Researcher: This site on an arsenate reductase family protein mixes greasy helical side chains with charged ones, so an antibody has to cover hydrophobic surface without stranding a charge.

The target is MTPLFLQYPACSTCQKAKKWLIENNIEYTNRLIVEDNPTVEELKAWIPRSGLPIKKFFNTSGLVYKELKLSEKLPSMTEEEQIALLATNGKLVKRPLVVTDSFVLVGFKPDEWEKLK

The starting Fv is VH: DVQLQESGPSLVKPSQTLSLTCSVTGDSIRYRINSWIRKFPGNRLEYMGYVIVAGLTAYNPSLKSRISITRDTSKNQYYLDLNSVTTEDTATYYCANQNLKYWGQGTLVTVSA VL: DIVLTQSPATLSVTPGNSVSLSCRASQSVELQLHWYQQKSHESPRLLIKAVSKLMSGIPSRFSGSGSGTDFTLSINSVETEDFGMYFCQQDYNNSSTFGGGTKLEIK

Here is the predicted structure of the unmutated complex.
């Protein structure tokens, strides 16, 4: 499976990640994380595949996250509710994401992204 | 088919609370963004706010002290309460959900002595 | 708060001609700008999502373009059923706003 790269073009971190992929000759399928946001079914598969807690999938610095006061609210929500919330608005989802058959990378961390080589 | 319908009074006296119900059929509101919008005379639209999963809300800052949006997922309904109305709150009120993809027919509410 | 300014306020057109409607945002809304049509005595109808995504059932003569702060709705070869109000809406943050609207009327 060609890696799926979910990103937002105006985001500087996503631009750095895209540059890194190109410089390292990594083929990928591009997906706009806000316009073509992750579905409930995708998140149910991707979160366990990342090995990370669901909180890492939230864009905690984002305006939507802050306005809904999610730092206070998430602890009282079930995982099903948190996944549903992530699926309502791509602005809530941490970007960039890379999805492969075997792992999911959350945010751009070059040392962790070495797995793509 | 997703259908939304507003219900409530068409006439409210100044200083009272305007209360409206949005009844939704064909889809569950539980994990949707459920919004209220109003249209003033003169064709100006105002986004009022929404309620989503876990009862989380966001409100138009201009209404924040007066507005409450709540829901009852067992009835598949969500609600608008607007306190302390004046004649300037006379408008057609719409419920809409799923990022304003589906709209109710709207209900005219007149605020008059 | 993000102000959306639509121009012109009224646009008179003869059916068959093409028009463009402008929406300008007071700050960048990235791609989070949507277009609605509202005909007399009807509810608003979502035409275009996220600048350029035409909704199912909307005629292909409608198109959208722009990014950031400047956005355009284009109608190629206006038909009589297209007359009415057109609104832009942003949902960049939780405090969504609408533009003041453009009335498209027969010349």
């Amino acid at each position: 499976m060609t890696p799926l790269f979910l990103q937002y073009p105006a985001c500087s971190t996503c631009q750095k990640a895209k540059k890194w992929l190109i410089e390292n000759n990594i083929e990928y399928t591009n997906r706009l994380i806000v316009e073509d946001n992750p579905t409930v079914e995708e998140l149910k598969a991707w979160i366990p595949r990342s090995g990370l807690p669901i909180k890492k999938f939230f864009n905690t610095s984002g305006l939507v996250y802050k306005e809904l006061k999610l730092s206070e609210k998430l602890p009282s929500m079930t995982e099903e509710e948190q996944i549903a919330l992530l699926a309502t608005n791509g602005k809530l989802v941490k970007r960039p994401l890379v999805v492969t058959d075997s792992f999911v990378l959350v945010g751009f961390k070059p040392d962790e992204w070495e797995k793509l080589k | 088919d997703v259908q939304l319908q507003e219900s409530g009074p068409s006439l409210v006296k100044p200083s009272q609370t305007l209360s409206l119900t949005c009844s939704v059929t064909g889809d569950s509101i539980r994990y949707r963004i459920n919004s209220w919008i109003r249209k003033f005379p003169g064709n100006r639209l105002e986004y009022m706010g929404y309620v989503i999963v876990a009862g989380l809300t966001a409100y138009n800052p201009s209404l924040k002290s007066r507005i409450s949006i709540t829901r009852d997922t067992s009835k598949n309904q969500y609600y608008l309460d607007l306190n302390s109305v004046t004649t300037e709150d006379t408008a057609t009120y719409y419920c809409a959900n799923q990022n304003l993809k589906y709209w109710g027919q709207g209900t005219l509410v007149t605020v008059s002595a | 708060d993000i102000v959306l300014t639509q121009s012109p306020a009224t646009l008179s057109v003869t059916p068959g001609n093409s028009v463009s409607l402008s929406c300008r945002a007071s700050q960048s809304v990235e791609l989070q700008l949507h277009w609605y049509q509202q005909k007399s005595h009807e509810s608003p109808r979502l035409l275009i999502k996220a600048v350029s995504k035409l909704m199912s059932g909307i005629p292909s003569r409608f198109s959208g373009s722009g990014s950031g702060t400047d956005f355009t709705l284009s109608i190629n070869s206006v038909e009589t059923e297209d007359f009415g109000m057109y609104f832009c809406q942003q949902d960049y943050n939780n405090s969504s706003t609408f533009g003041g609207g453009t009335k498209l009327e027969i010349k």

Modeller: HC is the heavy chain and LC the light, each numbered sequentially. All structures and binding effects here are computed, and none has been measured.

Researcher: The first candidate is HC A54L/LC Y92L. HC Ala54 rests on target Met77, while LC Tyr92 only grazes target Leu63 and Lys91. Is the effect on affinity positive, negative or null?

Modeller: Positive, as predicted, so this becomes the baseline. HC Leu54 reaches target Glu81 as well as Met77, and LC Leu92 stays peripheral. Elsewhere, HC Ile33 and Ile52 gain packing, though HC Tyr31 loses its hydrogen bond to target Glu80. Fuller hydrophobic cover may help, but neither swap is isolated.

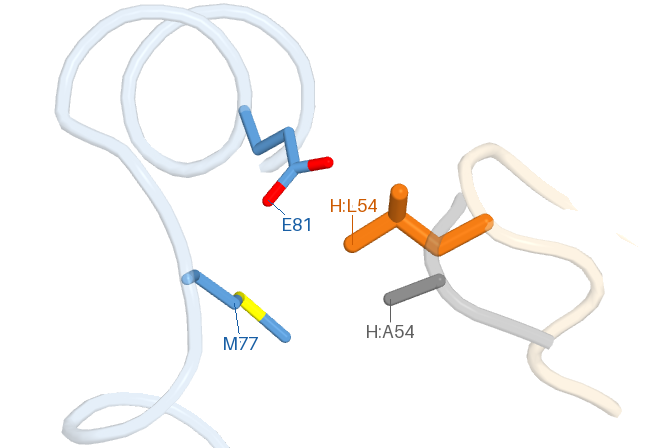
HC A54L beside target Met77 and Glu81, with the old side chain gray, the new one orange and target residues blue. Each close-up shows one of several predicted models, with close polar atoms joined by dashes; only those that persist from model to model count as bonds in the text.

Researcher: HC Asn99 has no lasting contact with the target. What's the likely effect of HC N99H?

Modeller: Likely no real change in binding, so the baseline stands. The histidine hydrogen-bonds to the backbone of target Thr88 and lies against Asn89. Shedding water from these polar groups may cost what the bond repays.

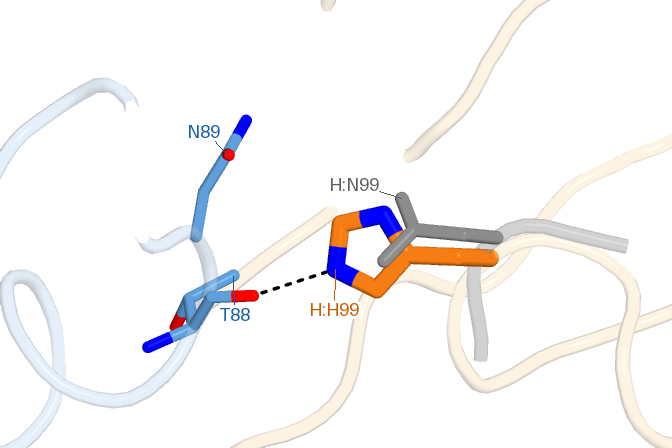
HC N99H beside target Thr88 and Asn89.

Researcher: LC Lys49, in the framework, lies against target Glu35 and hydrogen-bonds to its backbone. LC Asp91 makes a salt bridge and a backbone hydrogen bond with target Lys91. Could LC K49H/D91Y cost the binder some grip?

Modeller: Yes, the predicted grip loosens greatly. LC His49 still touches the glutamate but loses the hydrogen bond, and LC Tyr91 keeps the backbone bond without the salt bridge. Either loss could be responsible.

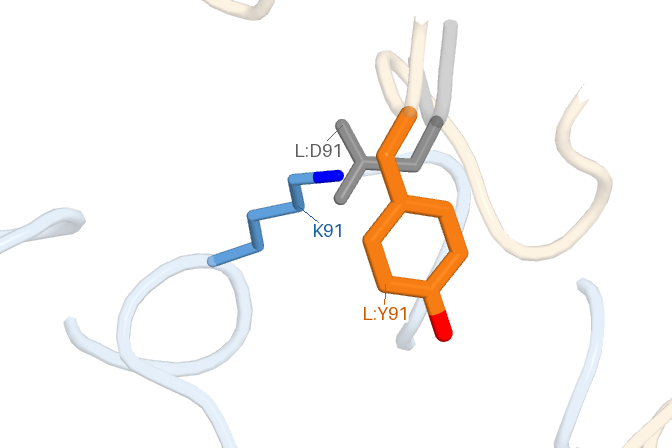
LC D91Y beside target Lys91.

Researcher: What's LC D91Q, changing only that salt-bridging aspartate, likely to do to binding?

Modeller: Likely diminish it sharply. Glutamine is polar but neutral, and it holds no stable target contact. This single swap suggests that target Lys91 needs an opposite charge here.

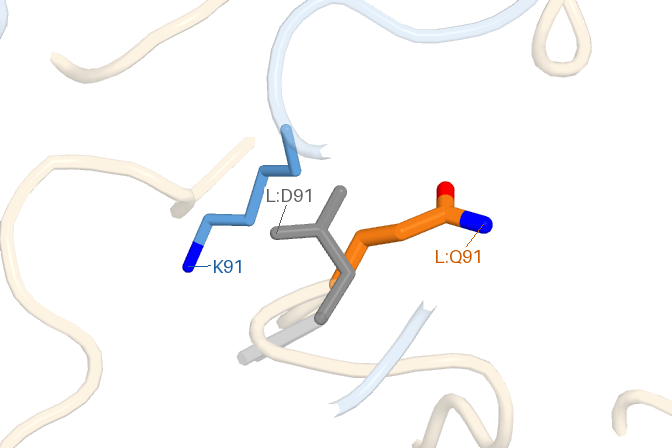
LC D91Q beside target Lys91.

Researcher: HC R32T/LC D91S replaces the same aspartate, along with an arginine that just brushes target Thr88. Is the effect positive, negative or null?

Modeller: Strongly negative in the prediction. HC Thr32 is as marginal as the arginine, while LC Ser91 keeps only the backbone bond to target Lys91. The missing salt bridge is again the likely cause, though the HC swap may contribute.

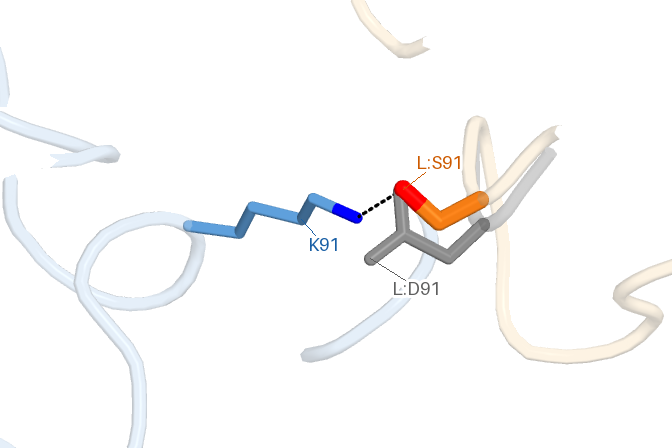
LC D91S beside target Lys91.

Researcher: LC Ala50 sits against target Glu35, and LC Leu92 skims Leu63 and Lys91. What's the likely effect of LC A50H/L92V?

Modeller: Likely a loss in binding. Both new residues keep those partners, but LC Gln32 loses a hydrogen bond to target Glu35. The ring might crowd that corner, although the valine can't be cleared of blame.

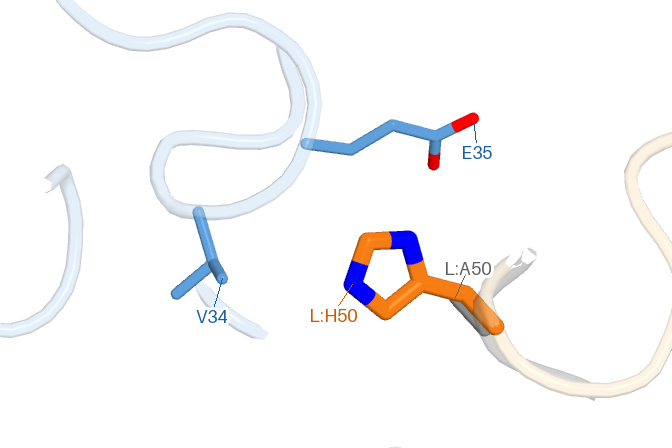
LC A50H beside target Val34 and Glu35.

Researcher: HC Tyr31 covers target Val40 and Ala84, and HC Leu56 leans on target Lys73. Could HC Y31S/L56Y weaken the grip?

Modeller: Yes, the modelled grip weakens. HC Ser31 touches Ala84 but no longer Val40, while HC Tyr56 stays on Lys73. Uncovering the valine is a plausible cost, but the two swaps can't be separated.

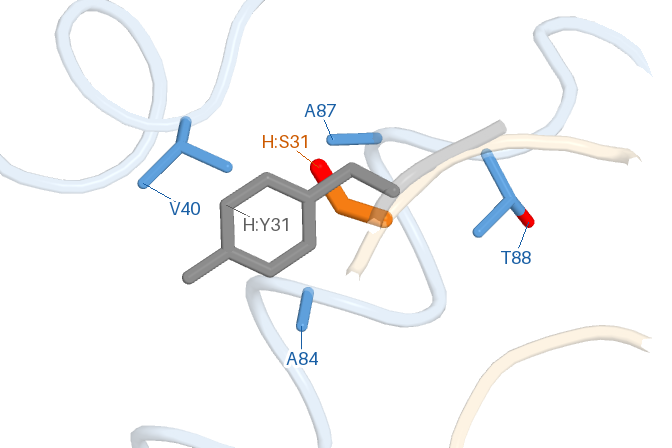
HC Y31S beside target Val40, Ala84, Ala87 and Thr88.

Researcher: HC Val53 nestles against target Ala84 and Leu85. LC Glu30 hydrogen-bonds to target Tyr8 and contacts both it and Ala10. What's HC V53F/LC E30I likely to do to binding?

Modeller: Likely reduce it a great deal. HC Phe53 adds contact with target Glu81, but LC Ile30 cannot keep the hydrogen bond. HC Ile52 also leaves target Thr88, and LC Gln32 leaves Glu35 and Lys91. Excess bulk, the lost bond or both could be at fault.

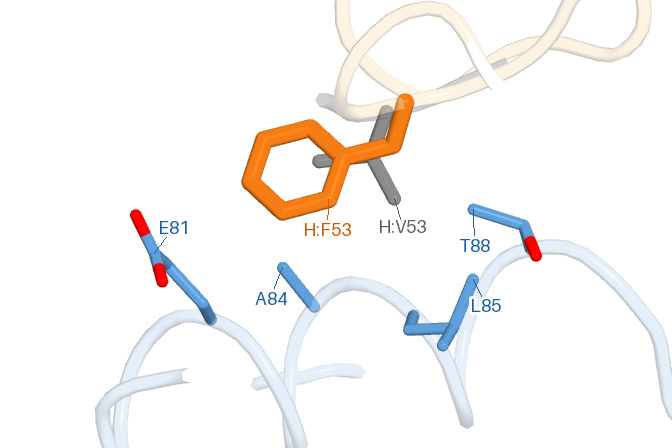
HC V53F beside target Glu81, Ala84, Leu85 and Thr88.

Researcher: HC Ile33 lies across target Thr88 and Asn89. Is the effect of HC I33K positive, negative or null?

Modeller: Negative, by a large predicted margin. The lysine hardly reaches Thr88 and drops Asn89. It probably trades snug, branched packing for a flexible chain whose charge finds no partner.

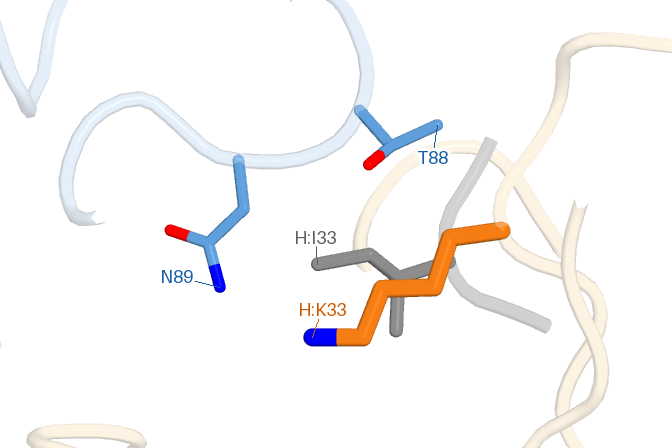
HC I33K beside target Thr88 and Asn89.

Researcher: HC Arg32 grazes target Thr88, and LC Asn94 meets target Glu67 with hydrogen bonds that include a backbone one. What's the likely effect of HC R32Q/LC N94F?

Modeller: Likely weaker binding. HC Gln32 remains marginal, and LC Phe94 touches Glu67 without bonding to it. HC Tyr50 picks up a hydrogen bond to that glutamate, apparently not enough to compensate. I suspect the lost asparagine, though it isn't isolated.

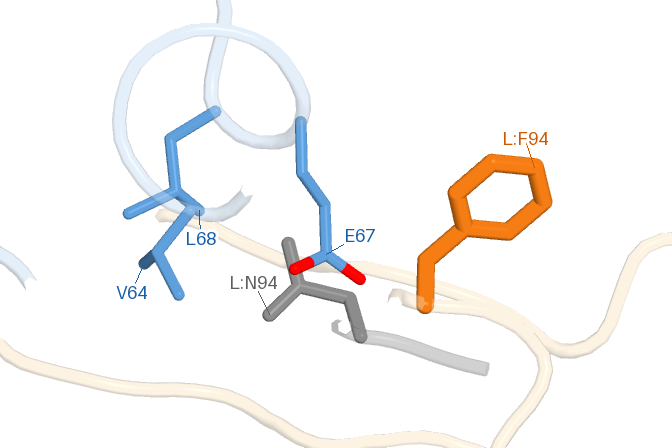
LC N94F beside target Val64, Glu67 and Leu68.

Researcher: HC Val53 contacts target Ala84 and Leu85, and HC Leu54 spans target Met77 and Glu81. Could HC V53L/L54A cost some grip?

Modeller: Yes, the grip is expected to slacken. HC Leu53 reaches Glu81, but HC Ala54 scarcely meets Met77. HC Ile52 loses target Thr88, as it does in the phenylalanine candidate. This hints that bulk suits HC position 54 better than 53.

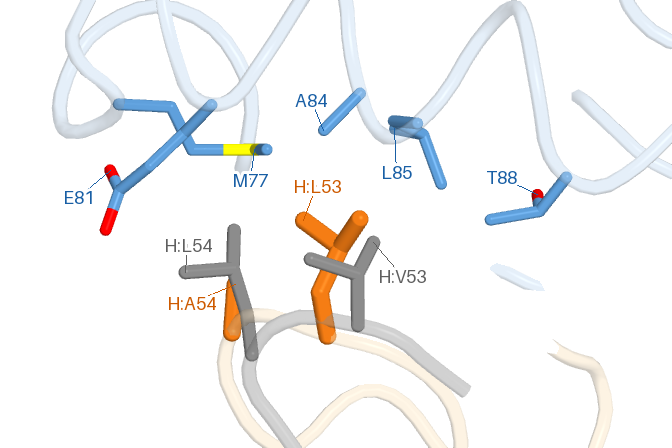
HC V53L/L54A beside target Met77, Glu81, Ala84, Leu85 and Thr88.

Researcher: LC Leu31 rests on target Pro9 and Ala10, and LC Asp91 pairs with target Lys91. What's LC L31G/D91E likely to do to binding?

Modeller: Likely diminish it. LC Glu91 preserves the salt bridge and backbone bond, but LC Gly31 loses touch with the target. Hydrogen bonds from LC Gln32 to target Tyr8 and LC Asn94 to target Glu67 also go. The decline is milder than in the candidates with a neutral LC residue 91, consistent with the charge mattering.

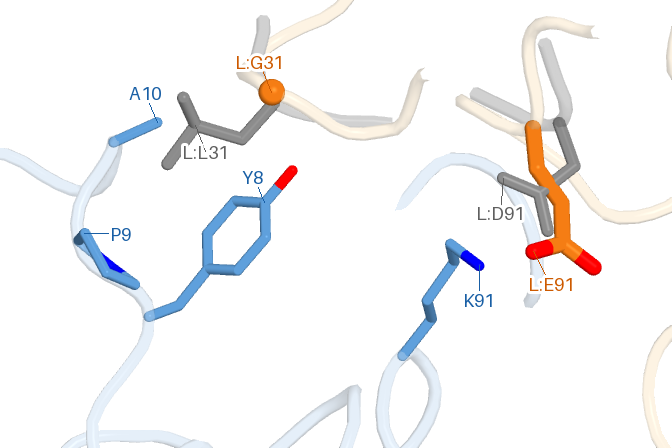
LC L31G/D91E beside target Tyr8, Pro9, Ala10 and Lys91.

Researcher: HC L56T alters the leucine lying against target Lys73. Is the effect positive, negative or null?

Modeller: Heavily negative, in the model. The threonine hydrogen-bonds to Lys73 and touches target Leu68, so the contacts don't explain the drop. Perhaps leucine's larger greasy surface against the lysine's hydrocarbon stem outweighs an exposed hydrogen bond.

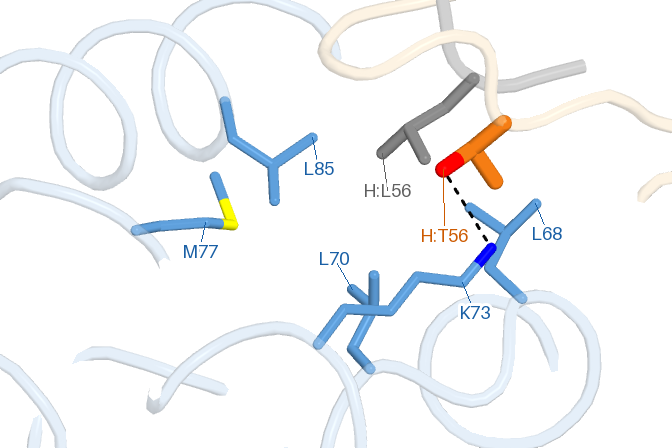
HC L56T beside target Leu68, Leu70, Lys73, Met77 and Leu85.

Researcher: HC Arg30 makes no persistent target contact. What's the likely effect of HC R30Y?

Modeller: Likely a gain in binding, and this becomes the baseline. The tyrosine only brushes target Ala84, too little to account for the gain. It might steady its own loop, but that is speculation.

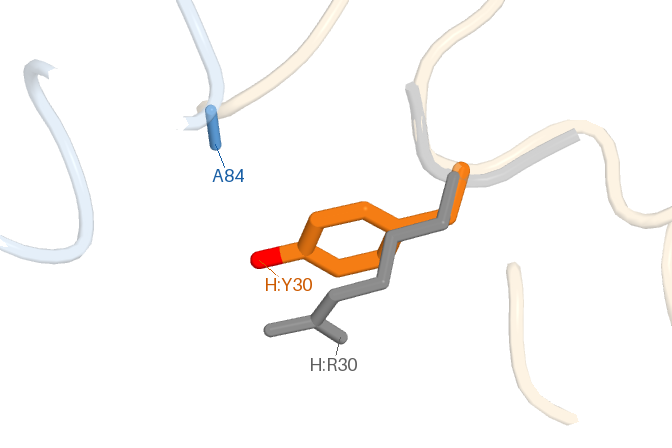
HC R30Y beside target Ala84.

Researcher: LC Gln32 hydrogen-bonds to target Tyr8 and lies against Lys91, while LC Val51 has no regular target contact. Could LC Q32E/V51T loosen the grip?

Modeller: No, the predicted grip stays about as before, and the baseline stands. LC Glu32 keeps the Tyr8 bond and gains a salt bridge with target Lys91, but sits near the like charge of Glu35. Attraction and repulsion may cancel. LC Thr51 stays out of contact.

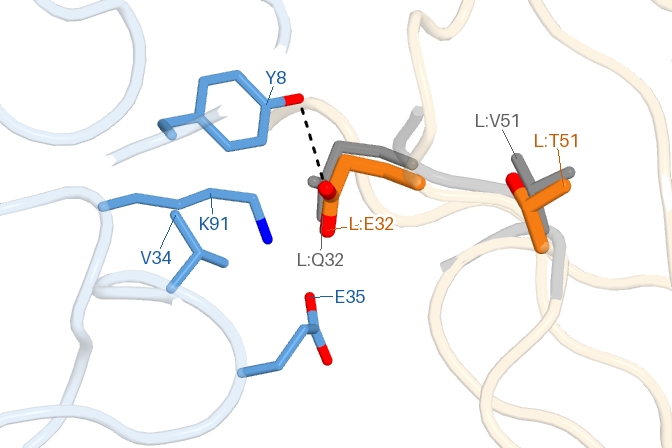
LC Q32E/V51T beside target Tyr8, Val34, Glu35 and Lys91.

Researcher: Which design comes out best overall?

Modeller: The one carrying HC R30Y/A54L and LC Y92L, predicted to bind far better than the start, with a confidently modelled interface.

Its sequence is VH: DVQLQESGPSLVKPSQTLSLTCSVTGDSIYYRINSWIRKFPGNRLEYMGYVIVLGLTAYNPSLKSRISITRDTSKNQYYLDLNSVTTEDTATYYCANQNLKYWGQGTLVTVSA VL: DIVLTQSPATLSVTPGNSVSLSCRASQSVELQLHWYQQKSHESPRLLIKAVSKLMSGIPSRFSGSGSGTDFTLSINSVETEDFGMYFCQQDLNNSSTFGGGTKLEIK

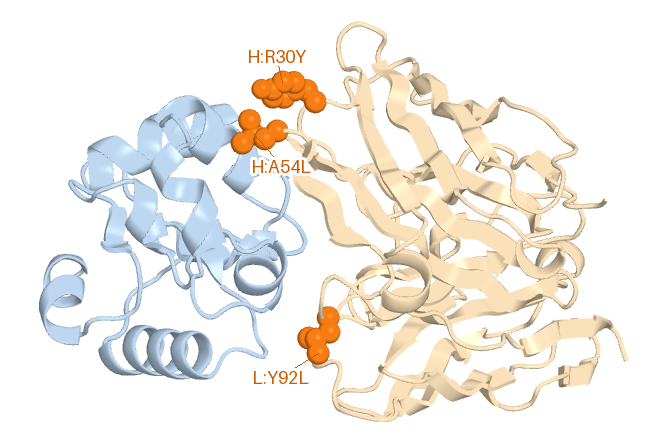
The final complex, with the target pale blue, the binder pale orange and side chains that differ from the start as orange spheres.

Researcher: So what does this target want from a binder?

Modeller: The predictions favor hydrophobic HC packing: Ile33 on target Thr88 and Asn89, Leu56 on Lys73 and Leu85, and, less certainly, Tyr31 on Val40, a compact Val53 on Ala84 and Leu85, and Leu54 on Met77. At HC position 30, tyrosine is preferred to arginine.

On the LC, they most clearly favor an acid at position 91, facing target Lys91. Paired swaps also support keeping Glu30 bonded to target Tyr8, Leu31 on Pro9, Lys49 and a small Ala50 at Glu35, and Asn94 bonded to Glu67.

They argue against neutralizing LC Asp91, putting lysine at HC 33 or threonine at HC 56, and probably enlarging HC Val53. An added hydrogen bond or salt bridge is no guarantee of better predicted binding.